The site on this target, a Bacteroidota molybdopterin synthase sulfur carrier subunit, posed a problem of mixed chemistry. A strand offered backbone groups in need of hydrogen bonds, methionines and leucines lay between it and a neighbouring helix, and charged residues stood at either side. A nanobody had to cover the nonpolar surface while providing partners for the polar groups around it. All the structures and binding effects described here were computed, and none was measured.

Target sequence: MQIVTVNILFFGITKDLAGKQRMQMQLPAKSTVADFKKALYHAHPALISMNSMAVAVNSEYAFDDQLIEENDEIALIPPVSGG

Starting nanobody: QVQLVESGGGSVQAGGSLRLSCAASGNISYVVLMGWFRQAPGKEREGVAALIVSSGKTYYADSVKGRFTVSLDNAKNTVYLQMNSLKPEDTALYYCAALTLVDGDIPDPGQPPSYWGQGTQVTVSA

Residues were numbered sequentially along each chain, not by an antibody scheme. In the starting model, the binder's CDR3 ran along the target strand, with V102 hydrogen-bonded backbone to backbone with target Q24. Beside it, binder L101 nestled among target M23, M25, L40, A43 and H44, and binder D103 formed a salt bridge with target K20. CDR1 covered target M25 and P28, CDR2 reached the helix at target D35 and H42, and the framework met target M1 and I3. Each mutant carried one replacement in the running best and was compared with it.

The first mutant, P to N at position 113 in CDR3, was a far better predicted binder. The proline had made no consistent contact with the target, whereas the new residue formed a hydrogen bond through its backbone to target Q26. Proline has no amide hydrogen to donate and restricts the shape of a loop, so its removal plausibly supplied both a donor and the freedom to position it. This mutant became the running best.

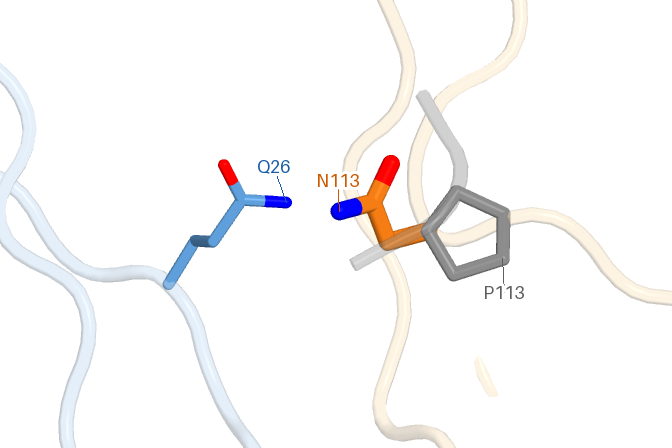
P to N at binder position 113 beside target Q26, with the old side chain in gray, the new one in orange and the target in blue. These views use one predicted model apiece and draw its polar contacts as dashes; a bond that most other predictions lack is treated as absent in the text.

With V to A at position 32 in CDR1, the design ranked far lower. The valine had rested against target M25, and with alanine the model could not place the binder reliably. Losing two methyl groups probably left a gap in the nonpolar contact, although no dependable structure was available to show it. Valine was retained.

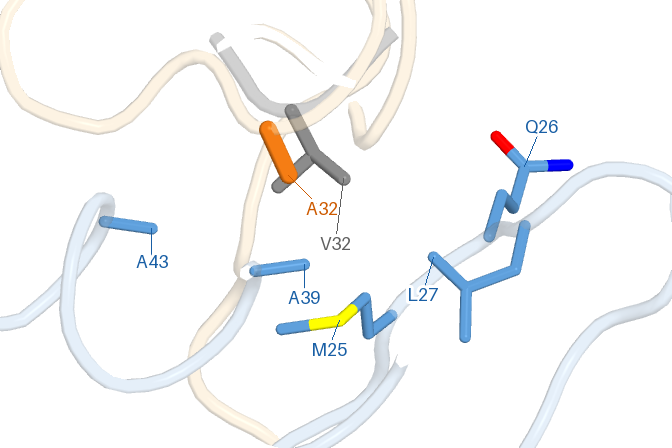
V to A at binder position 32, with target M25, Q26, L27, A39 and A43.

Replacing V with M at position 102 in CDR3 gave a poorer predicted binder. Methionine preserved both the backbone pairing and the side-chain contact with target Q24, but the backbone hydrogen bond from binder N113 to target Q26 disappeared. Valine branches at its beta carbon and favors an extended backbone, so it may have held this stretch against the target strand better than a flexible chain could. The replacement was dropped.

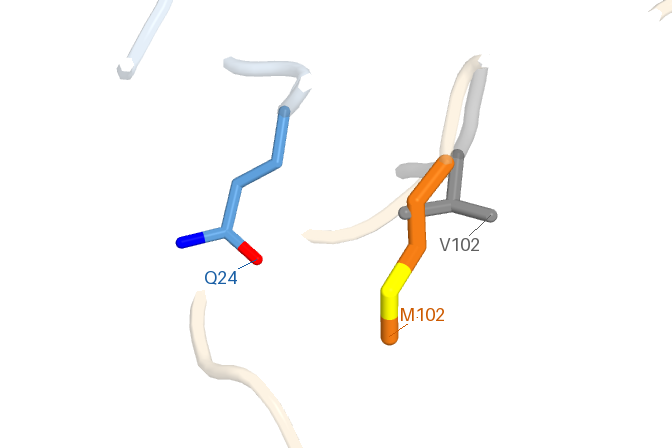
V to M at binder position 102, next to target Q24.

V to K at position 102 also underperformed in silico. The backbone pairing with target Q24 survived, but the side-chain contact did not, and binder N113 again lost its backbone bond to target Q26. Binder D105 shifted from target R22 toward K20 and Q21, while binder L33 gained target L27 and binder Y59 lost target M1. Lysine and methionine are both long and unbranched, which suggested that shape mattered here more than charge. Valine stayed.

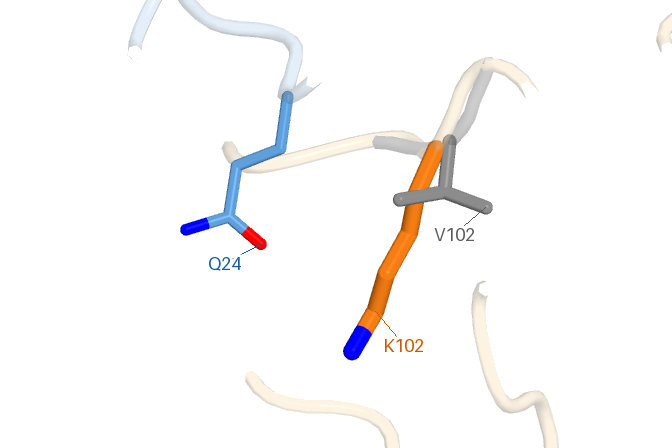
V to K at binder position 102, next to target Q24.

Y to K at position 30 in CDR1 left the ranking about where it was. Tyrosine had only grazed target A43, and lysine did the same. At the rim of the interface, an aromatic ring and a charged chain appeared interchangeable, and the running best was unchanged.

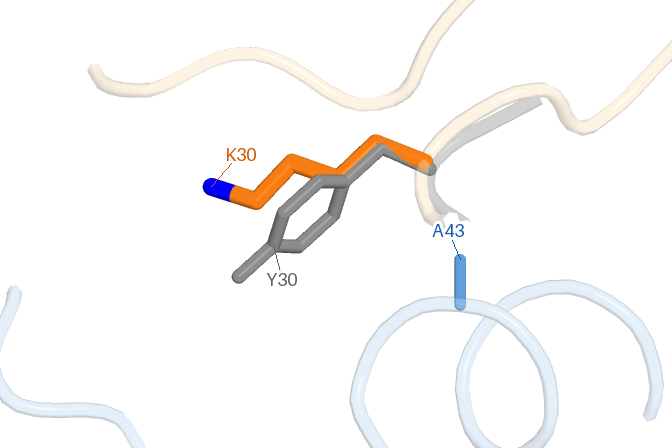
Y to K at binder position 30, near target A43.

The mutant with L to F at position 99 in CDR3 outperformed the running best in silico. Leucine had touched target I3 and Q26. Phenylalanine touched only Q26, but binder L33 now reached target I3 and L27. The flat ring may have suited the glutamine side chain while letting neighbouring nonpolar groups settle closer. Binder N113 lost its backbone bond to target Q26 here too, so that loss alone was unlikely to explain the results at position 102. F99 was carried forward with N113.

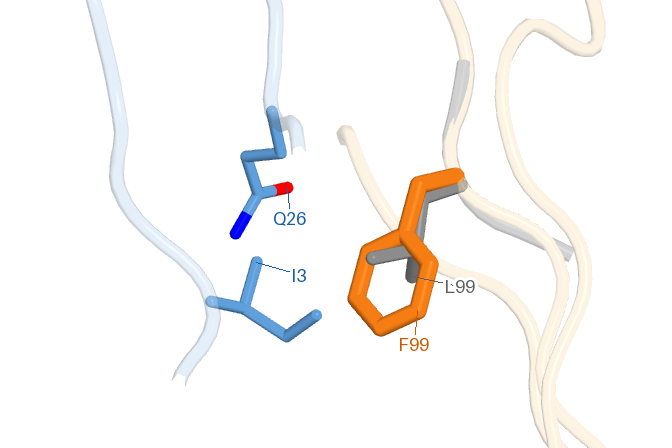
L to F at binder position 99, with target I3 and Q26.

V to L at position 32 made the design far less likely to bind, by the model. Leucine kept the contact with target M25 and extended to A43, but binder S54 lost a hydrogen bond to the backbone of target A39. The longer side chain may have crowded the helix. Since alanine had also fared much worse, this space seemed closely fitted to valine, which was kept.

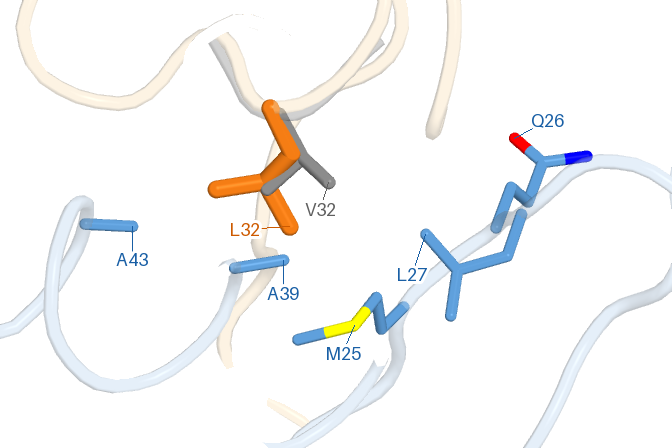
V to L at binder position 32, with target M25, Q26, L27, A39 and A43.

A far poorer predicted binder came from S to K at position 54 in CDR2. Serine had lain against target K38 and H42 and hydrogen-bonded to the backbone of A39, whereas lysine kept only H42. Binder I52 moved from target P28 toward A39, and binder L33 lost target I3. A long, positive side chain was probably hard to accommodate so close to the helix and to the like charge of target K38. Serine remained.

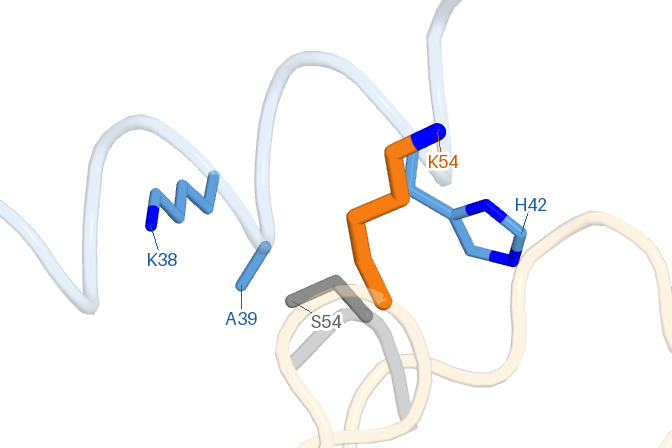
S to K at binder position 54, with target K38, A39 and H42.

Y to G at position 30 made no appreciable difference to predicted binding. Even without a side chain, the residue still brushed target A43. Together with the lysine mutant, this implied that the tyrosine ring contributed little, and the running best stood.

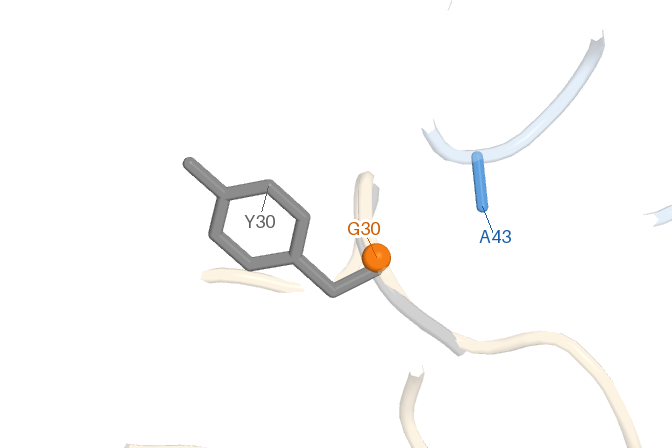
Y to G at binder position 30, near target A43.

With I to L at position 52 in CDR2, the design ranked higher. Isoleucine had contacted target L27, P28 and D35, and leucine kept only D35. Binder L33 also lost target I3, and binder S54 lost its bond to the backbone of target A39. These losses did not explain the gain. The two isomers differ only in where they branch, so leucine may have fitted with less strain. This mutant became the running best.

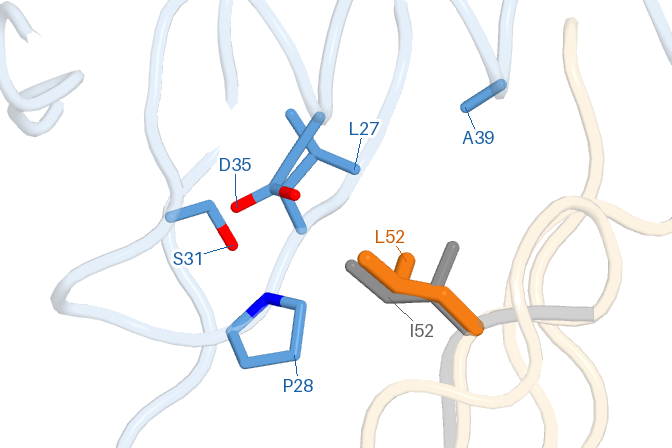
I to L at binder position 52, with target L27, P28, S31, D35 and A39.

N to G at position 113 ranked about level with the running best. The asparagine had by then been hydrogen-bonding to target Q26 through its side chain, and glycine reached the same residue through its backbone. Binder D105 traded side-chain contact with target R22 for bonds to the backbone of Q21 and R22, and binder V102 lost side-chain contact with target Q24. The large earlier gain at this position therefore seemed to owe more to removing proline than to adding asparagine. N113 was kept.

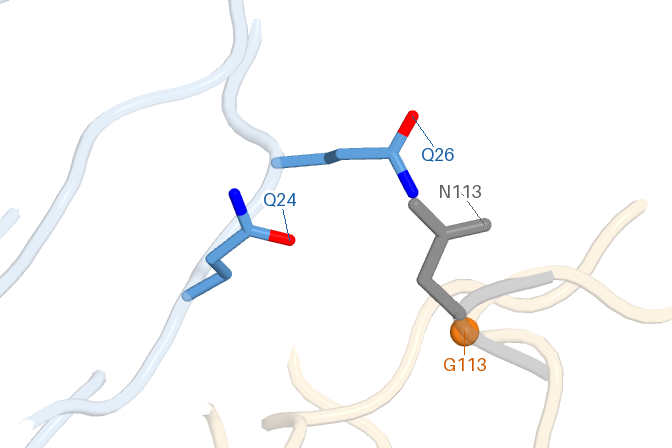
N to G at binder position 113, with target Q24 and Q26.

Exchanging K for R at position 57 in CDR2 had little effect in silico. Both side chains lay against target D35 and formed a salt bridge with it. Either positive group apparently satisfied the aspartate, and lysine stayed.

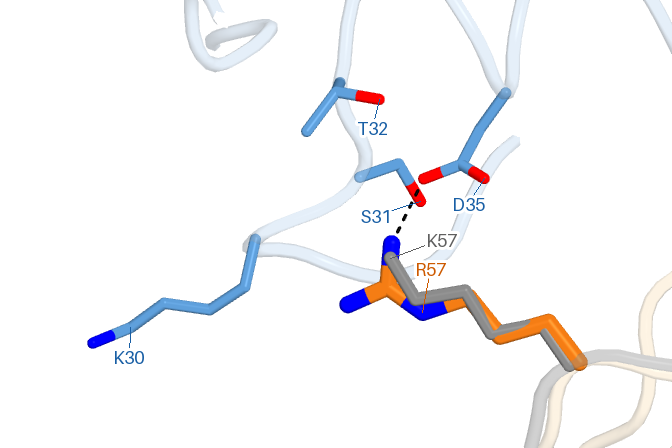
K to R at binder position 57, with target K30, S31, T32 and D35.

S to G at position 29 in CDR1 gave an essentially equal predicted binder. Both residues made only glancing contact with target A43, so the hydroxyl seemed dispensable. Binder D105 picked up contacts with target Q21 and the backbone of R22, to no evident benefit. The replacement was not carried forward.

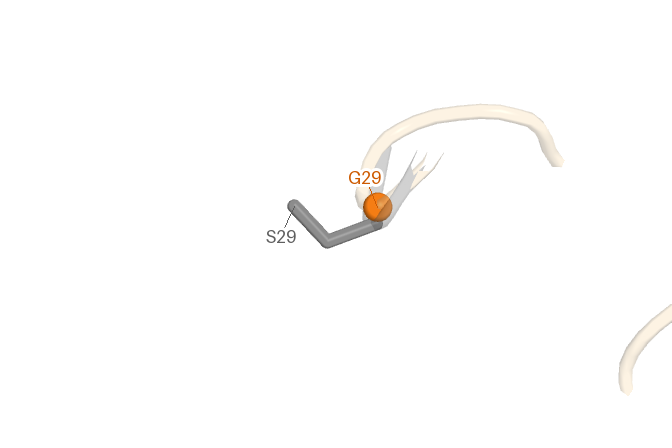
S to G at binder position 29, with no target residue near enough to be drawn.

After G to D at position 104 in CDR3, the design was about as likely to bind, by the model. Aspartate preserved the backbone pairing with target R22, added a salt bridge to it, and touched target R22, M23 and Q24. However, binder D105 lost its own contact with that arginine. One aspartate may simply have taken over from its neighbour, and glycine was retained.

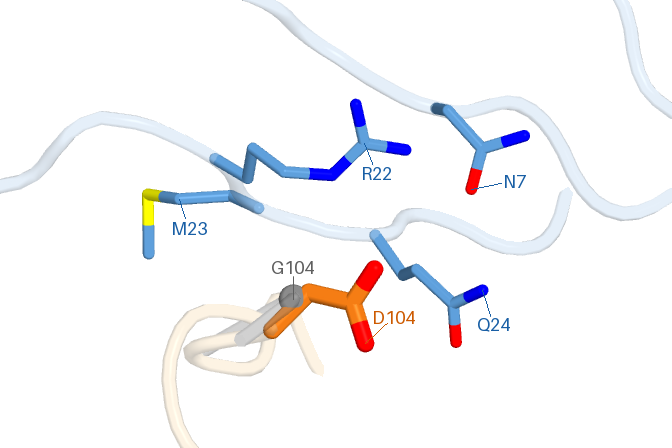
G to D at binder position 104, with target N7, R22, M23 and Q24.

The ranking hardly moved with S to I at position 29. Isoleucine skimmed target H42 as well as A43, but made no firm contact with either. A nonpolar group pays mainly when it is buried, and this position was probably too peripheral for that. Serine stayed.

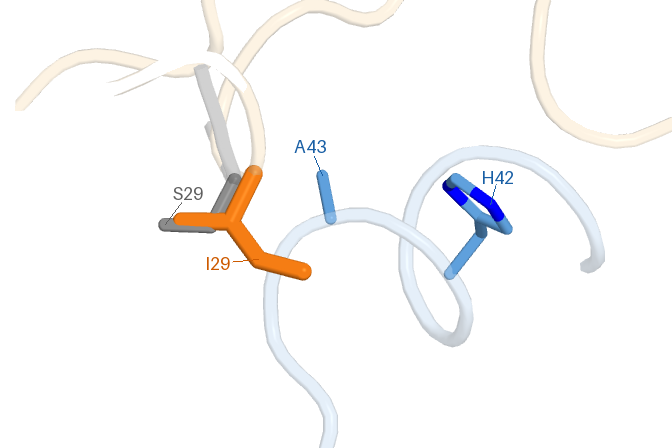
S to I at binder position 29, near target H42 and A43.

L to T at position 52 underperformed by a wide margin in silico. Leucine had rested against target D35, whereas threonine made no lasting contact with the target. The shorter, more polar side chain probably failed to fill the space that leucine and isoleucine had occupied. Leucine was kept.

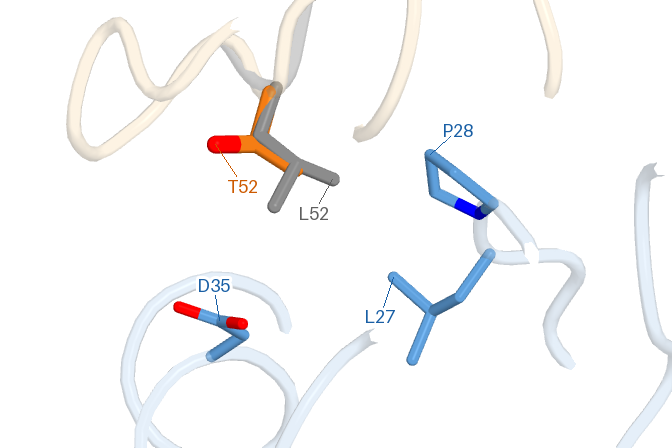
L to T at binder position 52, with target L27, P28 and D35.

L to R at position 52 ranked far lower. Leucine's contact with target D35 gave way to a complex that the model could not settle with confidence. Although arginine can pair with aspartate, binder K57 already did so, and a long charged group may have been unsuited to a space bordered by target L27 and P28. The replacement was discarded.

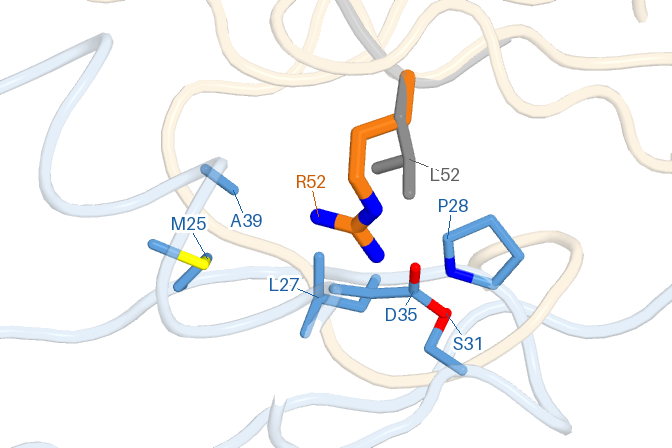
L to R at binder position 52, overlaid on the running best's pose, with target M25, L27, P28, S31, D35 and A39.

The best design overall combined P to N at position 113, L to F at position 99 and I to L at position 52. It was a far better predicted binder than the start, and its interface was modelled with confidence.

Final nanobody: QVQLVESGGGSVQAGGSLRLSCAASGNISYVVLMGWFRQAPGKEREGVAALLVSSGKTYYADSVKGRFTVSLDNAKNTVYLQMNSLKPEDTALYYCAAFTLVDGDIPDPGQPNSYWGQGTQVTVSA

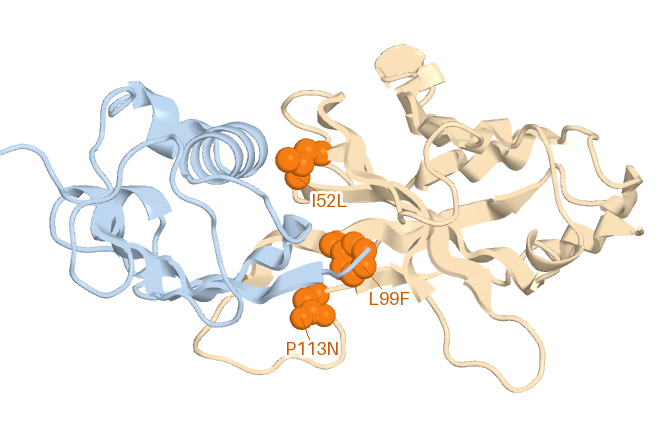
The final complex, with the target in pale blue, the binder in pale orange and the side chains that differ from the start as orange spheres.

For this target, the predictions favored closely fitted nonpolar side chains beside a run of backbone pairing. In the binder, that meant valine at 32 against target M25, leucine at 52 by target D35, phenylalanine at 99 against target Q26, and valine at 102 along target Q24. They also favored asparagine or glycine over proline at binder position 113, and a small serine over lysine at 54. Either lysine or arginine served at binder position 57, opposite target D35.

The final model also drew on binder L101 between the target's strand and helix, L33 and Y59 around target P28, and D103 and D105 paired with target K20 and R22, although none of these was varied. Replacements at binder positions 29, 30 and 104 made little predicted difference. The changes to avoid, by the model, were shrinking or enlarging V32, putting a long unbranched chain at 102, placing a short polar or long charged residue at 52, and bringing lysine at 54 up against the target's helix.